Design review: a nanobody against ribosome hibernation promoting factor

The target is bacterial ribosome hibernation promoting factor; the sequence used may be one domain of it.

Target sequence: MHIYVNGRNIEITDAIKSYVKEKIGKVANHYDQIQGIEVVLSVIKNPSASGKHVAEVLCKTNSGTIKAEEAAESMYASIDLLADKLDRQVKKLKDKNLGSDKSSIRTEAVEGAEAEKEEETVEE

Starting nanobody, the first template: QVQLVESGGGLVQPRGSLRLSCAASGFTFINYWVSWYRQAPGKEREMVSTISPGGGDTNYSDSVKGRFTISRDNAKNTVYLHMNSLKPEDTAVYYCNAFNYYRDPWGQGTQVTVSS

Predicted complex (target, then binder):
């Protein structure tokens, strides 16, 4: 499995690429139906004072797609937080597939990306 | 507008071969993962094969491993699925999907029918 790492308007060093692959790769090993992972890294020059380094991930699995993001004072810290969040979301998706017989028939029949207006609930 | 166009489907004999193509229009494939999926009548859509943006990594479902080969030609903005040793069970509509963080467009599909 490959983890693709991109920078949005920044250059990504080899050290950061390696760190992403190590941290996100550990999460990917917990779920064997991952098709591909892309991590997008960026820096916000004028944040609303929360964090300057943003790490975003797309994780596409046979069961669905996970998108997550985290921000922190350093890129390494944002990647750490992102890995933790991704791990929780992958586990949640895995548990949903294993623990629910009826939900397993929800293929999400996504051909042509007609999405998804009924995600209704998870708003917090 | 962003489109994926599949081609190369058709009717083929068992143990025959076909090559499917997926061409991108309105964008370039270079930073995208590209997957082939298939869906037979009454079945769930299933992943068949995936290729990484650089072409260095490929994945295959167990049902096609050893018979199908995915490849890409970024200069032609096209991904191929070479299908050999075809079986009636490979009969399905085959879809191309490209994805990165920003987009995950799908093609309209091409029918492959393997009949005795």
């Amino acid at each position: 499995m490959h983890i693709y790492v991109n920078g949005r308007n920044i250059e990504i060093t080899d050290a950061i690429k390696s760190y992403v692959k190590e941290k996100i790769g550990k999460v990917a090993n917990h779920y064997d139906q991952i098709q591909g992972i892309e991590v997008v890294l960026s820096v916000i020059k004028n944040p609303s004072a929360s964090g300057k380094h943003v790490a975003e991930v797309l994780c596409k699995t046979n069961s669905g797609t996970i998108k997550a993001e985290e921000a922190a004072e350093s890129m390494y810290a944002s990647i750490d937080l992102l890995a933790d969040k991704l791990d929780r979301q992958v586990k949640k998706l895995k548990d949903k597939n294993l623990g629910s017989d009826k939900s397993s028939i929800r293929t999400e029949a996504v051909e042509g990306a007609e999405a998804e207006k009924e995600e209704e609930t998870v708003e917090e | 507008q962003v489109q994926l166009v599949e081609s190369g489907g058709g009717l083929v004999q068992p143990r025959g071969s076909l090559r499917l193509s997926c061409a991108a229009s309105g964008f370039t494939f270079i930073n995208y993962w590209v997957s082939w999926y298939r869906q037979a009548p009454g079945k769930e859509r299933e992943m068949v094969s995936t290729i990484s943006p650089g072409g260095g990594d490929t994945n295959y479902s167990d049902s096609v491993k050893g018979r199908f080969t995915i490849s890409r030609d970024n200069a032609k903005n096209t991904v191929y699925l070479h299908m050999n040793s075809l079986k009636p069970e490979d009969t399905a509509v085959y879809y191309c999907n490209a994805f990165n963080y920003y987009r995950d467009p799908w093609g309209q599909g091409t029918q492959v029918t393997v009949s005795s």

Every structure and every verdict on binding below was computed by a structure prediction model, not measured. Residues are counted straight along each chain.

Trial 1. Four changes were made together: S35P in CDR1, D57G in CDR2, and Y101F and Y102W in CDR3. In the template, S35 only grazed target Q35, and D57 lay against target H2. Y102 made slight contact with R8 and V40 of the target. Y101 did far more: its backbone hydrogen-bonded to E38 and K67, while its side chain hydrogen-bonded to E56 and rested on V40, E56, V57, L58 and K67. The combined variant was less likely to bind, by the model, and the template stayed as it was. Its placement on the target was too uncertain for new contacts to be read. Phenylalanine has no hydroxyl with which to keep the bond to E56, which may have contributed, but four simultaneous changes leave the blame unassigned.

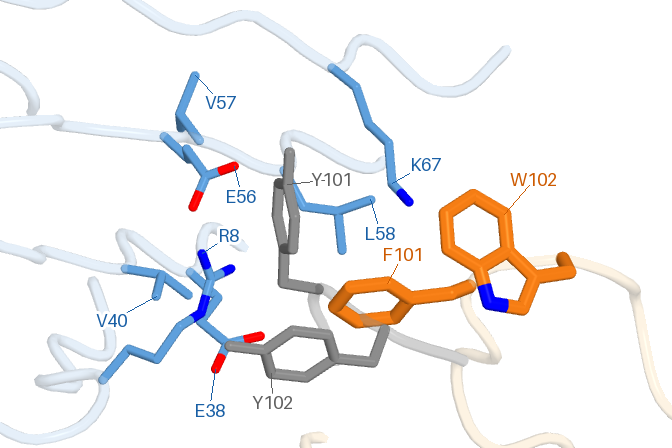
Close-up of Y101F and Y102W laid onto the earlier design's pose, with the old side chains gray, the new ones orange and target residues including E38, E56, L58 and K67 blue. The close-ups each come from a single predicted structure, whose polar contacts are dashed; the description keeps to bonds found in a majority of the models.

Trial 2. The single change was P53R, in CDR2. P53 was a compact, uncharged residue resting against the ring of target Y4. Predicted affinity fell, so proline remained in the template. The model did not settle on a reliable placement for the arginine version, and the contacts therefore do not explain the drop.

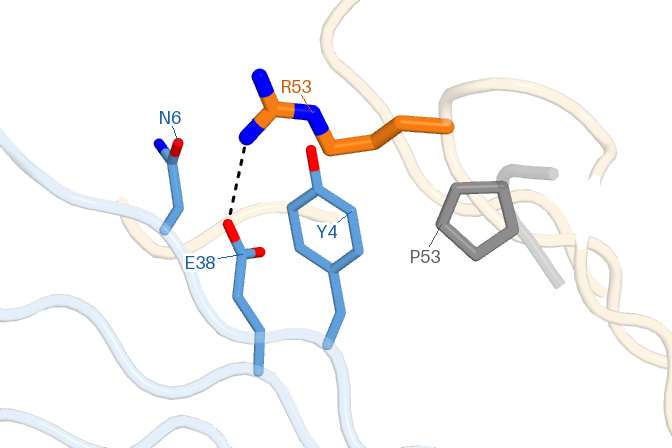
Close-up of P53R, with target residues Y4, N6 and E38.

Trial 3. R103Y exchanged a charged residue for an aromatic one in CDR3. R103 had no lasting contact with the target. Computed binding went down, and arginine was kept. The binding arrangement was again poorly defined, and since the old side chain touched nothing steadily, no lost contact accounts for the result.

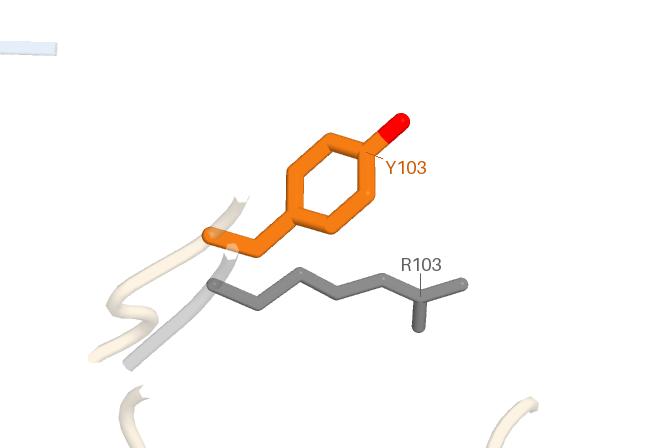
Close-up of R103Y, where no target residue is close enough to be drawn.

Trial 4. Two neighbouring CDR2 residues were replaced: P53R and G54D. P53 rested on target Y4, while G54, having no side chain beyond a hydrogen, made no steady contact. The pair was more likely to bind, by the model, and both changes entered the template. R53 still lay against Y4 and now formed a salt bridge with target E38, as opposite charges can. D54 had no steady contact of its own, and the whole binder shifted on the target. P53R alone had lowered the prediction in trial 2, so D54 mattered in the company of R53, though the contacts do not show how.

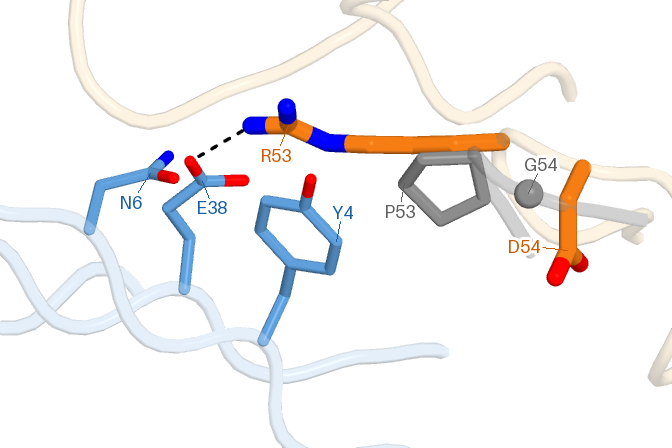
Close-up of P53R and G54D, with target residues Y4, N6 and E38.

Trial 5. The changes were R53Q in CDR2 and F99Q in CDR3. R53 held its salt bridge with target E38 and its contact with Y4, while the ring of F99 sat against L58 and K60. Predicted affinity fell sharply, and the template was left alone. No trustworthy arrangement emerged for either glutamine. Glutamine is uncharged, so it could not have kept the salt bridge at position 53; how much of the fall came from there and how much from position 99 cannot be separated.

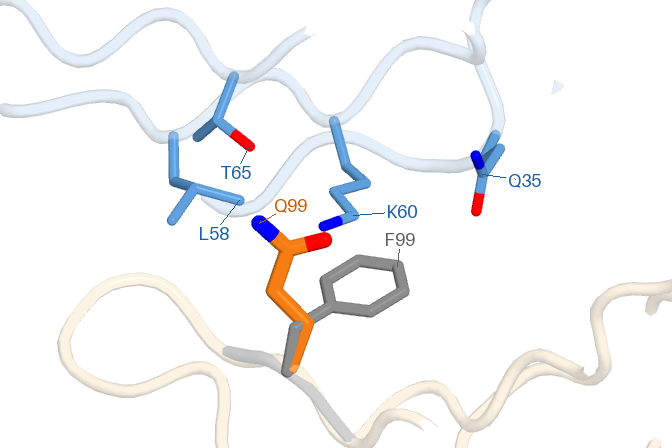
Close-up of F99Q laid onto the earlier design's pose, with target residues Q35, L58, K60 and T65.

Trial 6. S35P was made alone this time, in CDR1. In the current template, S35 hydrogen-bonded to target Q35. By the model, the proline version was more likely to bind, and P35 joined the template. The hydrogen bond was gone, leaving only a slight touch on Q35, and T50 also lost its hydrogen bond to that residue. The binder had moved, however: W33 now reached I37 and E38, and D104 formed a salt bridge with K60. Those gains, the new charge pair especially, may have outweighed the lost polar contacts.

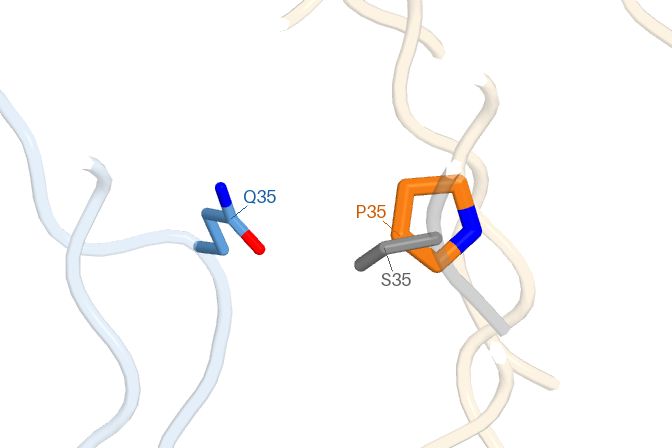
Close-up of S35P, with target residue Q35.

Trial 7. W33F in CDR1 was combined with R53P in CDR2. W33 spread its large ring system over target Y4, G36, I37 and E38; R53 touched Y4 and paired with E38. Computed binding went down by a wide margin, and both original residues stayed in the template. F33 covered H2, Y4, G36 and I37 but no longer E38, and P53 kept only Y4. Y37 gained contact with Q35, while Y101 lost its packing against E38. An uncharged proline cannot form a salt bridge, a likely part of the loss, although the smaller ring at 33 was not tested separately.

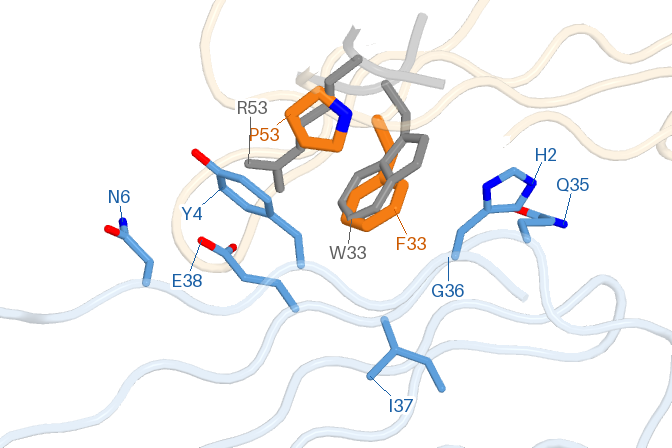
Close-up of W33F and R53P, with target residues including H2, Y4, I37 and E38.

Trial 8. Four changes came together: R53I in CDR2, and F99E, N100K and Y101M in CDR3. R53 paired with target E38 and touched Y4. F99 lay against Q35, G36, L58 and K60, and N100 brushed E38 and L58. Y101 combined backbone hydrogen bonds to E38 and K67 with a side-chain bond to E56 and broad packing over E38, V40, E56, V57, L58 and K67. The variant was far less likely to bind, by the model, and none of the four was carried forward. Its contacts could not be read with any confidence. Isoleucine carries no charge for E38, and methionine no hydroxyl for E56, but these losses cannot be weighed against the other two changes.

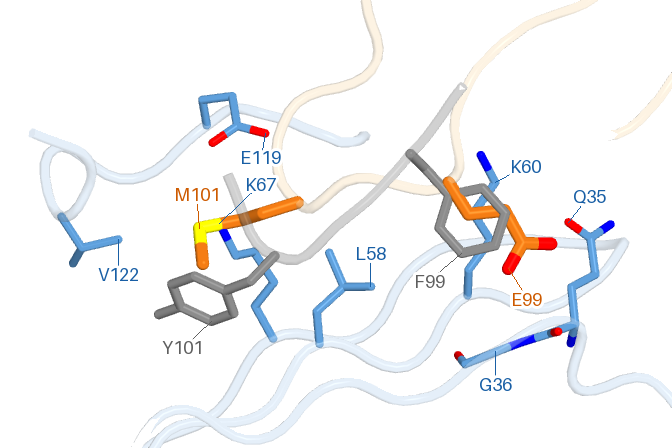
Close-up of Y101M and F99E laid onto the earlier design's pose, with target residues including L58, K60, K67 and E119.

Trial 9. Y101F was paired with R103E, both in CDR3. Y101 was the broadly connected tyrosine just described, bonded through its side chain to target E56; R103 had no steady partner. A large fall in predicted affinity followed, and the template did not change. The predicted placement was unreliable. Losing the tyrosine hydroxyl is a plausible cause, but the charge reversal at 103 was made at the same time.

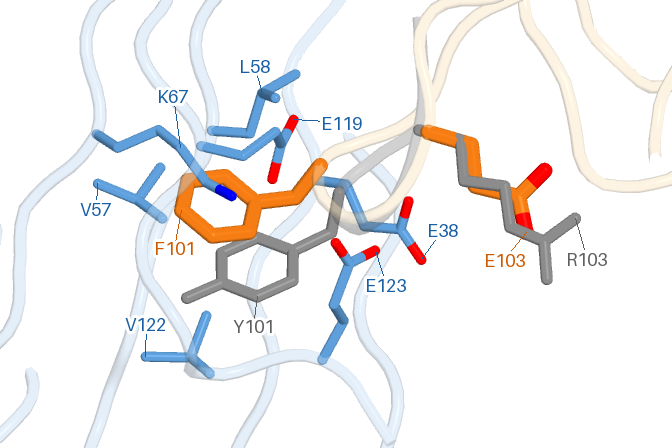
Close-up of Y101F and R103E laid onto the earlier design's pose, with target residues including E38, L58, K67 and E119.

Trial 10. F99E was made alone. The phenylalanine, in CDR3, rested on target Q35, G36, L58 and K60. Predicted affinity decreased greatly, and F99 was retained. No dependable pose was found for the glutamate. An acidic side chain might have been expected to suit K60, yet it is a poor match for nonpolar L58, which probably favors the phenylalanine ring.

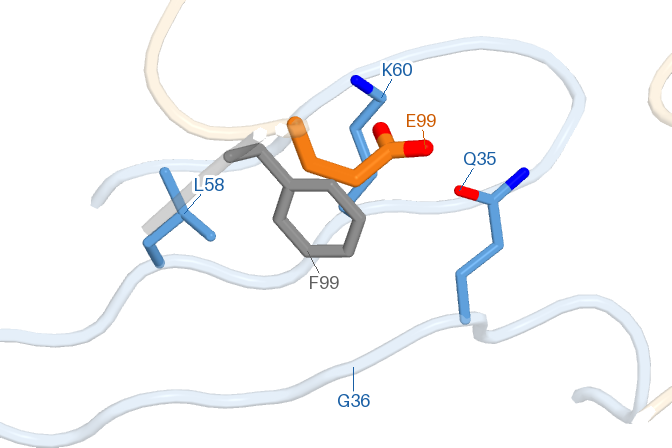
Close-up of F99E laid onto the earlier design's pose, with target residues Q35, G36, L58 and K60.

Trial 11. F99Y and Y101N were made together in CDR3. F99 held the patch formed by target Q35, G36, L58 and K60, while Y101 covered the neighbouring strand residues and bonded to E56. By the model, this pair was far less likely to bind, and the template kept both aromatics. The new contacts were too uncertain to describe. Asparagine is much smaller than tyrosine and has no ring to cover V57 and L58, a probable contributor; the effect of F99Y remains unknown.

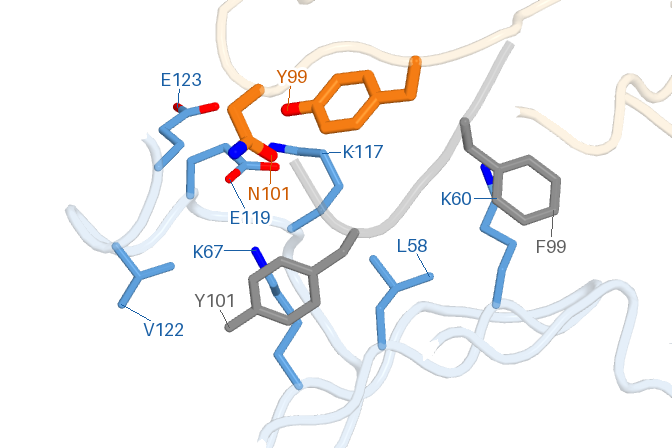
Close-up of Y101N and F99Y laid onto the earlier design's pose, with target residues including L58, K60, K67 and E119.

Trial 12. The changes were S52Y in CDR2 and N100H in CDR3. S52 was a small residue against target H2, and N100 made only marginal contact with E38 and L58. Computed binding dropped steeply, leaving the template intact. The model gave no dependable arrangement. Tyrosine is far bulkier than serine and may have crowded H2, though N100H could also have done harm.

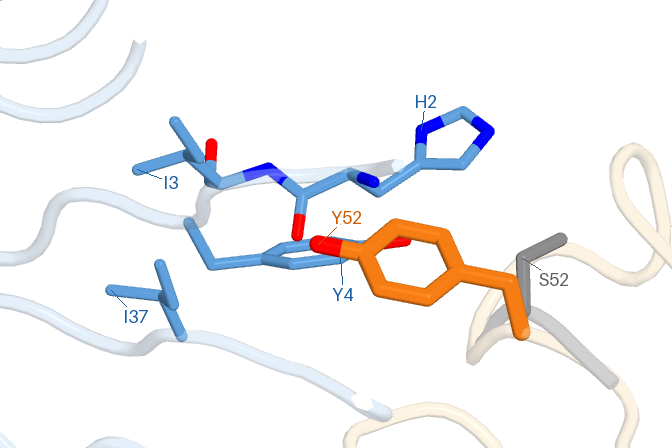
Close-up of S52Y laid onto the earlier design's pose, with target residues H2, I3, Y4 and I37.

Trial 13. Y101F was made on its own. Removing one hydroxyl group was the entire chemical difference; the template's tyrosine used its side chain to bond to target E56 and its backbone to bond to E38 and K67. Predicted affinity fell by a large amount, and Y101 stayed. Although the new pose was not reliable, the change isolates the hydroxyl, and the lost bond to E56 is the likeliest explanation.

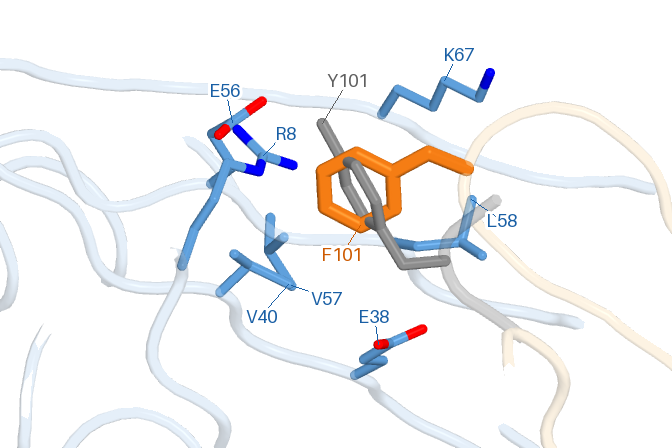
Close-up of Y101F, with target residues including E38, E56, L58 and K67.

Trial 14. S52Y in CDR2 was joined by N97W, Y102I and R103M in CDR3. S52 touched target H2, N97 hydrogen-bonded to K60, Y102 skimmed R8 and V40, and R103 had no steady contact. The variant was far less likely to bind, by the model, and the template was unchanged. No confident contacts could be assigned. Tryptophan cannot reproduce asparagine's amide chemistry beside K60, one possible cost among four changes.

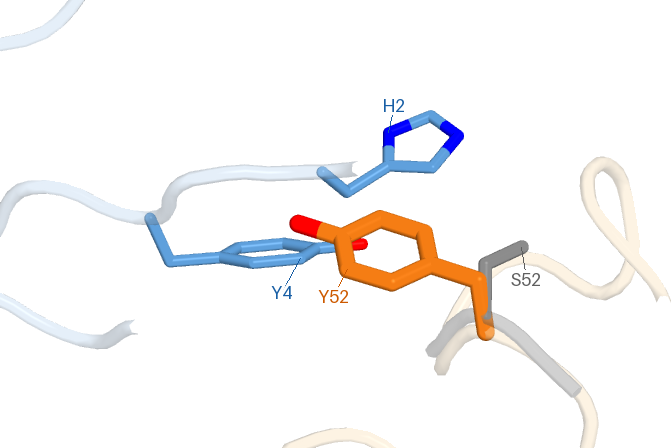
Close-up of S52Y laid onto the earlier design's pose, with target residues H2 and Y4.

Trial 15. Four changes were combined: F29L and P35S in CDR1, and S52A and G55E in CDR2. P35 barely reached target Q35, S52 lay against H2, and neither F29 nor G55 had a steady contact. Predicted affinity rose by a large amount, and all four became part of the template. S35 regained its hydrogen bond to Q35, A52 kept the contact with H2, and E55 just reached H2. Nearby, M47 gained packing against Q35 and D54 against Y4. The restored polar contact at Q35 probably helped, but the four contributions were not separated.

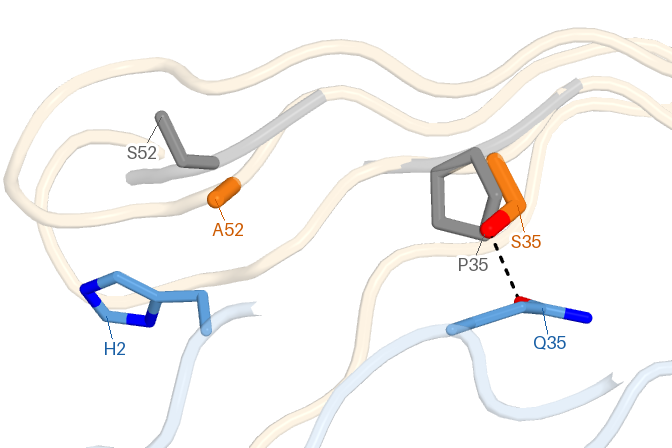
Close-up of S52A and P35S, the old binder laid onto the new pose, with target residues H2 and Q35.

Trial 16. R53F, E55R and N59V in CDR2 were combined with F99Q in CDR3. R53 paired with target E38 and touched Y4; E55 grazed H2, N59 grazed I34, and F99 covered Q35, G36, L58 and K60. Computed binding went far down, and the template was retained. The binder shifted. F53 had no steady contact, R55 met Y4 and hydrogen-bonded to N6, V59 lay on Q35, and Q99 hydrogen-bonded to K60 and T65. W33 gained K60, and D57 a hydrogen bond to Y4; A52 exchanged H2 for Y4, T50 lost Q35, and D54 lost Y4. New polar bonds evidently did not compensate, perhaps because glutamine gave up the ring's nonpolar cover over L58.

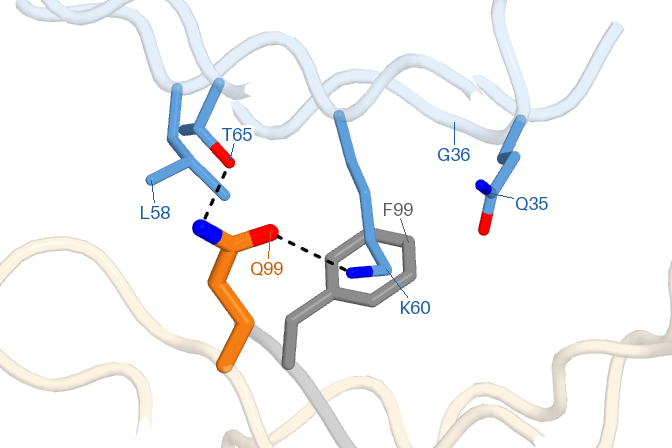
Close-up of F99Q, with target residues Q35, G36, L58, K60 and T65.

Trial 17. T50H was a single change in CDR2, where T50 rested on target Q35. By the model, the histidine version was less likely to bind, and threonine was kept. H50 still touched Q35, and D54 gained a hydrogen bond to Y4. But M47 lost its contact with Q35, and the backbone of Y101 lost its bond to K67. The larger histidine may have disturbed its neighbours.

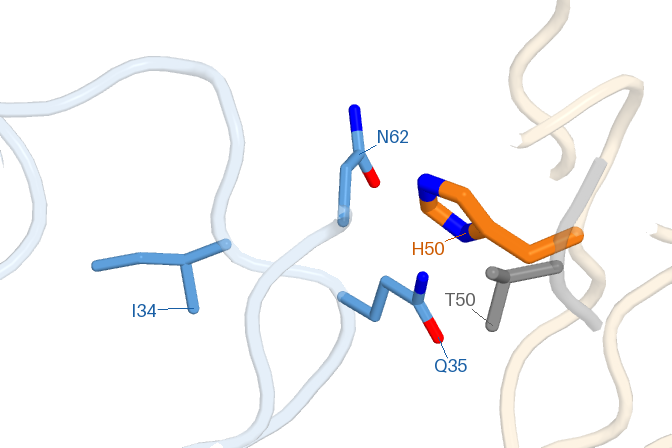
Close-up of T50H, with target residues I34, Q35 and N62.

The best design overall was the template set in trial 15. It differs from the start by F29L, S52A, P53R, G54D and G55E, and its predicted affinity is far higher.

Final sequence: QVQLVESGGGLVQPRGSLRLSCAASGFTLINYWVSWYRQAPGKEREMVSTIARDEGDTNYSDSVKGRFTISRDNAKNTVYLHMNSLKPEDTAVYYCNAFNYYRDPWGQGTQVTVSS

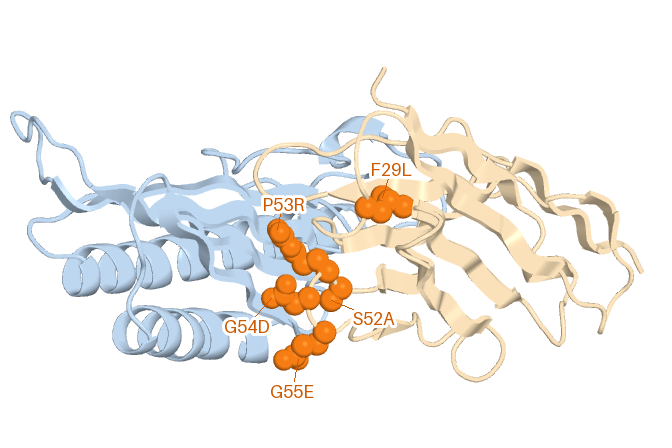
The whole final complex, with the target pale blue, the binder pale orange and the side chains that differ from the start shown as orange spheres.

What the predictions favor for this target is a binder anchored by CDR3 and supported by CDR1 and CDR2. Position 101 wants tyrosine: its ring covers target V57 and L58, its hydroxyl can serve E56, and phenylalanine alone brought a large predicted loss. Position 99 wants a nonpolar aromatic ring over L58 and K60. Glutamate alone did badly there, as did glutamine and tyrosine in combinations. Target K60 also draws polar or acidic partners, N97 and D104 in the final design.

In CDR2, arginine at 53 can pair with target E38, but it was favored only with aspartate at 54; alone on the starting design it lowered the prediction. Position 52 appears to want a small residue beside H2, since both combinations containing tyrosine fell far. Threonine at 50 is favored over histidine. In CDR1, the broad ring of W33 is worth keeping, though its only replacement was tested alongside the loss of R53. Position 35 is less settled: proline helped in one template, yet serine returned in the best design, bonded to target Q35.

The predictions advise against removing the tyrosine hydroxyl at 101, placing an acid at 99, or adding bulk at 50 and probably 52. They also favor leaving R103 alone, although its contacts do not show why.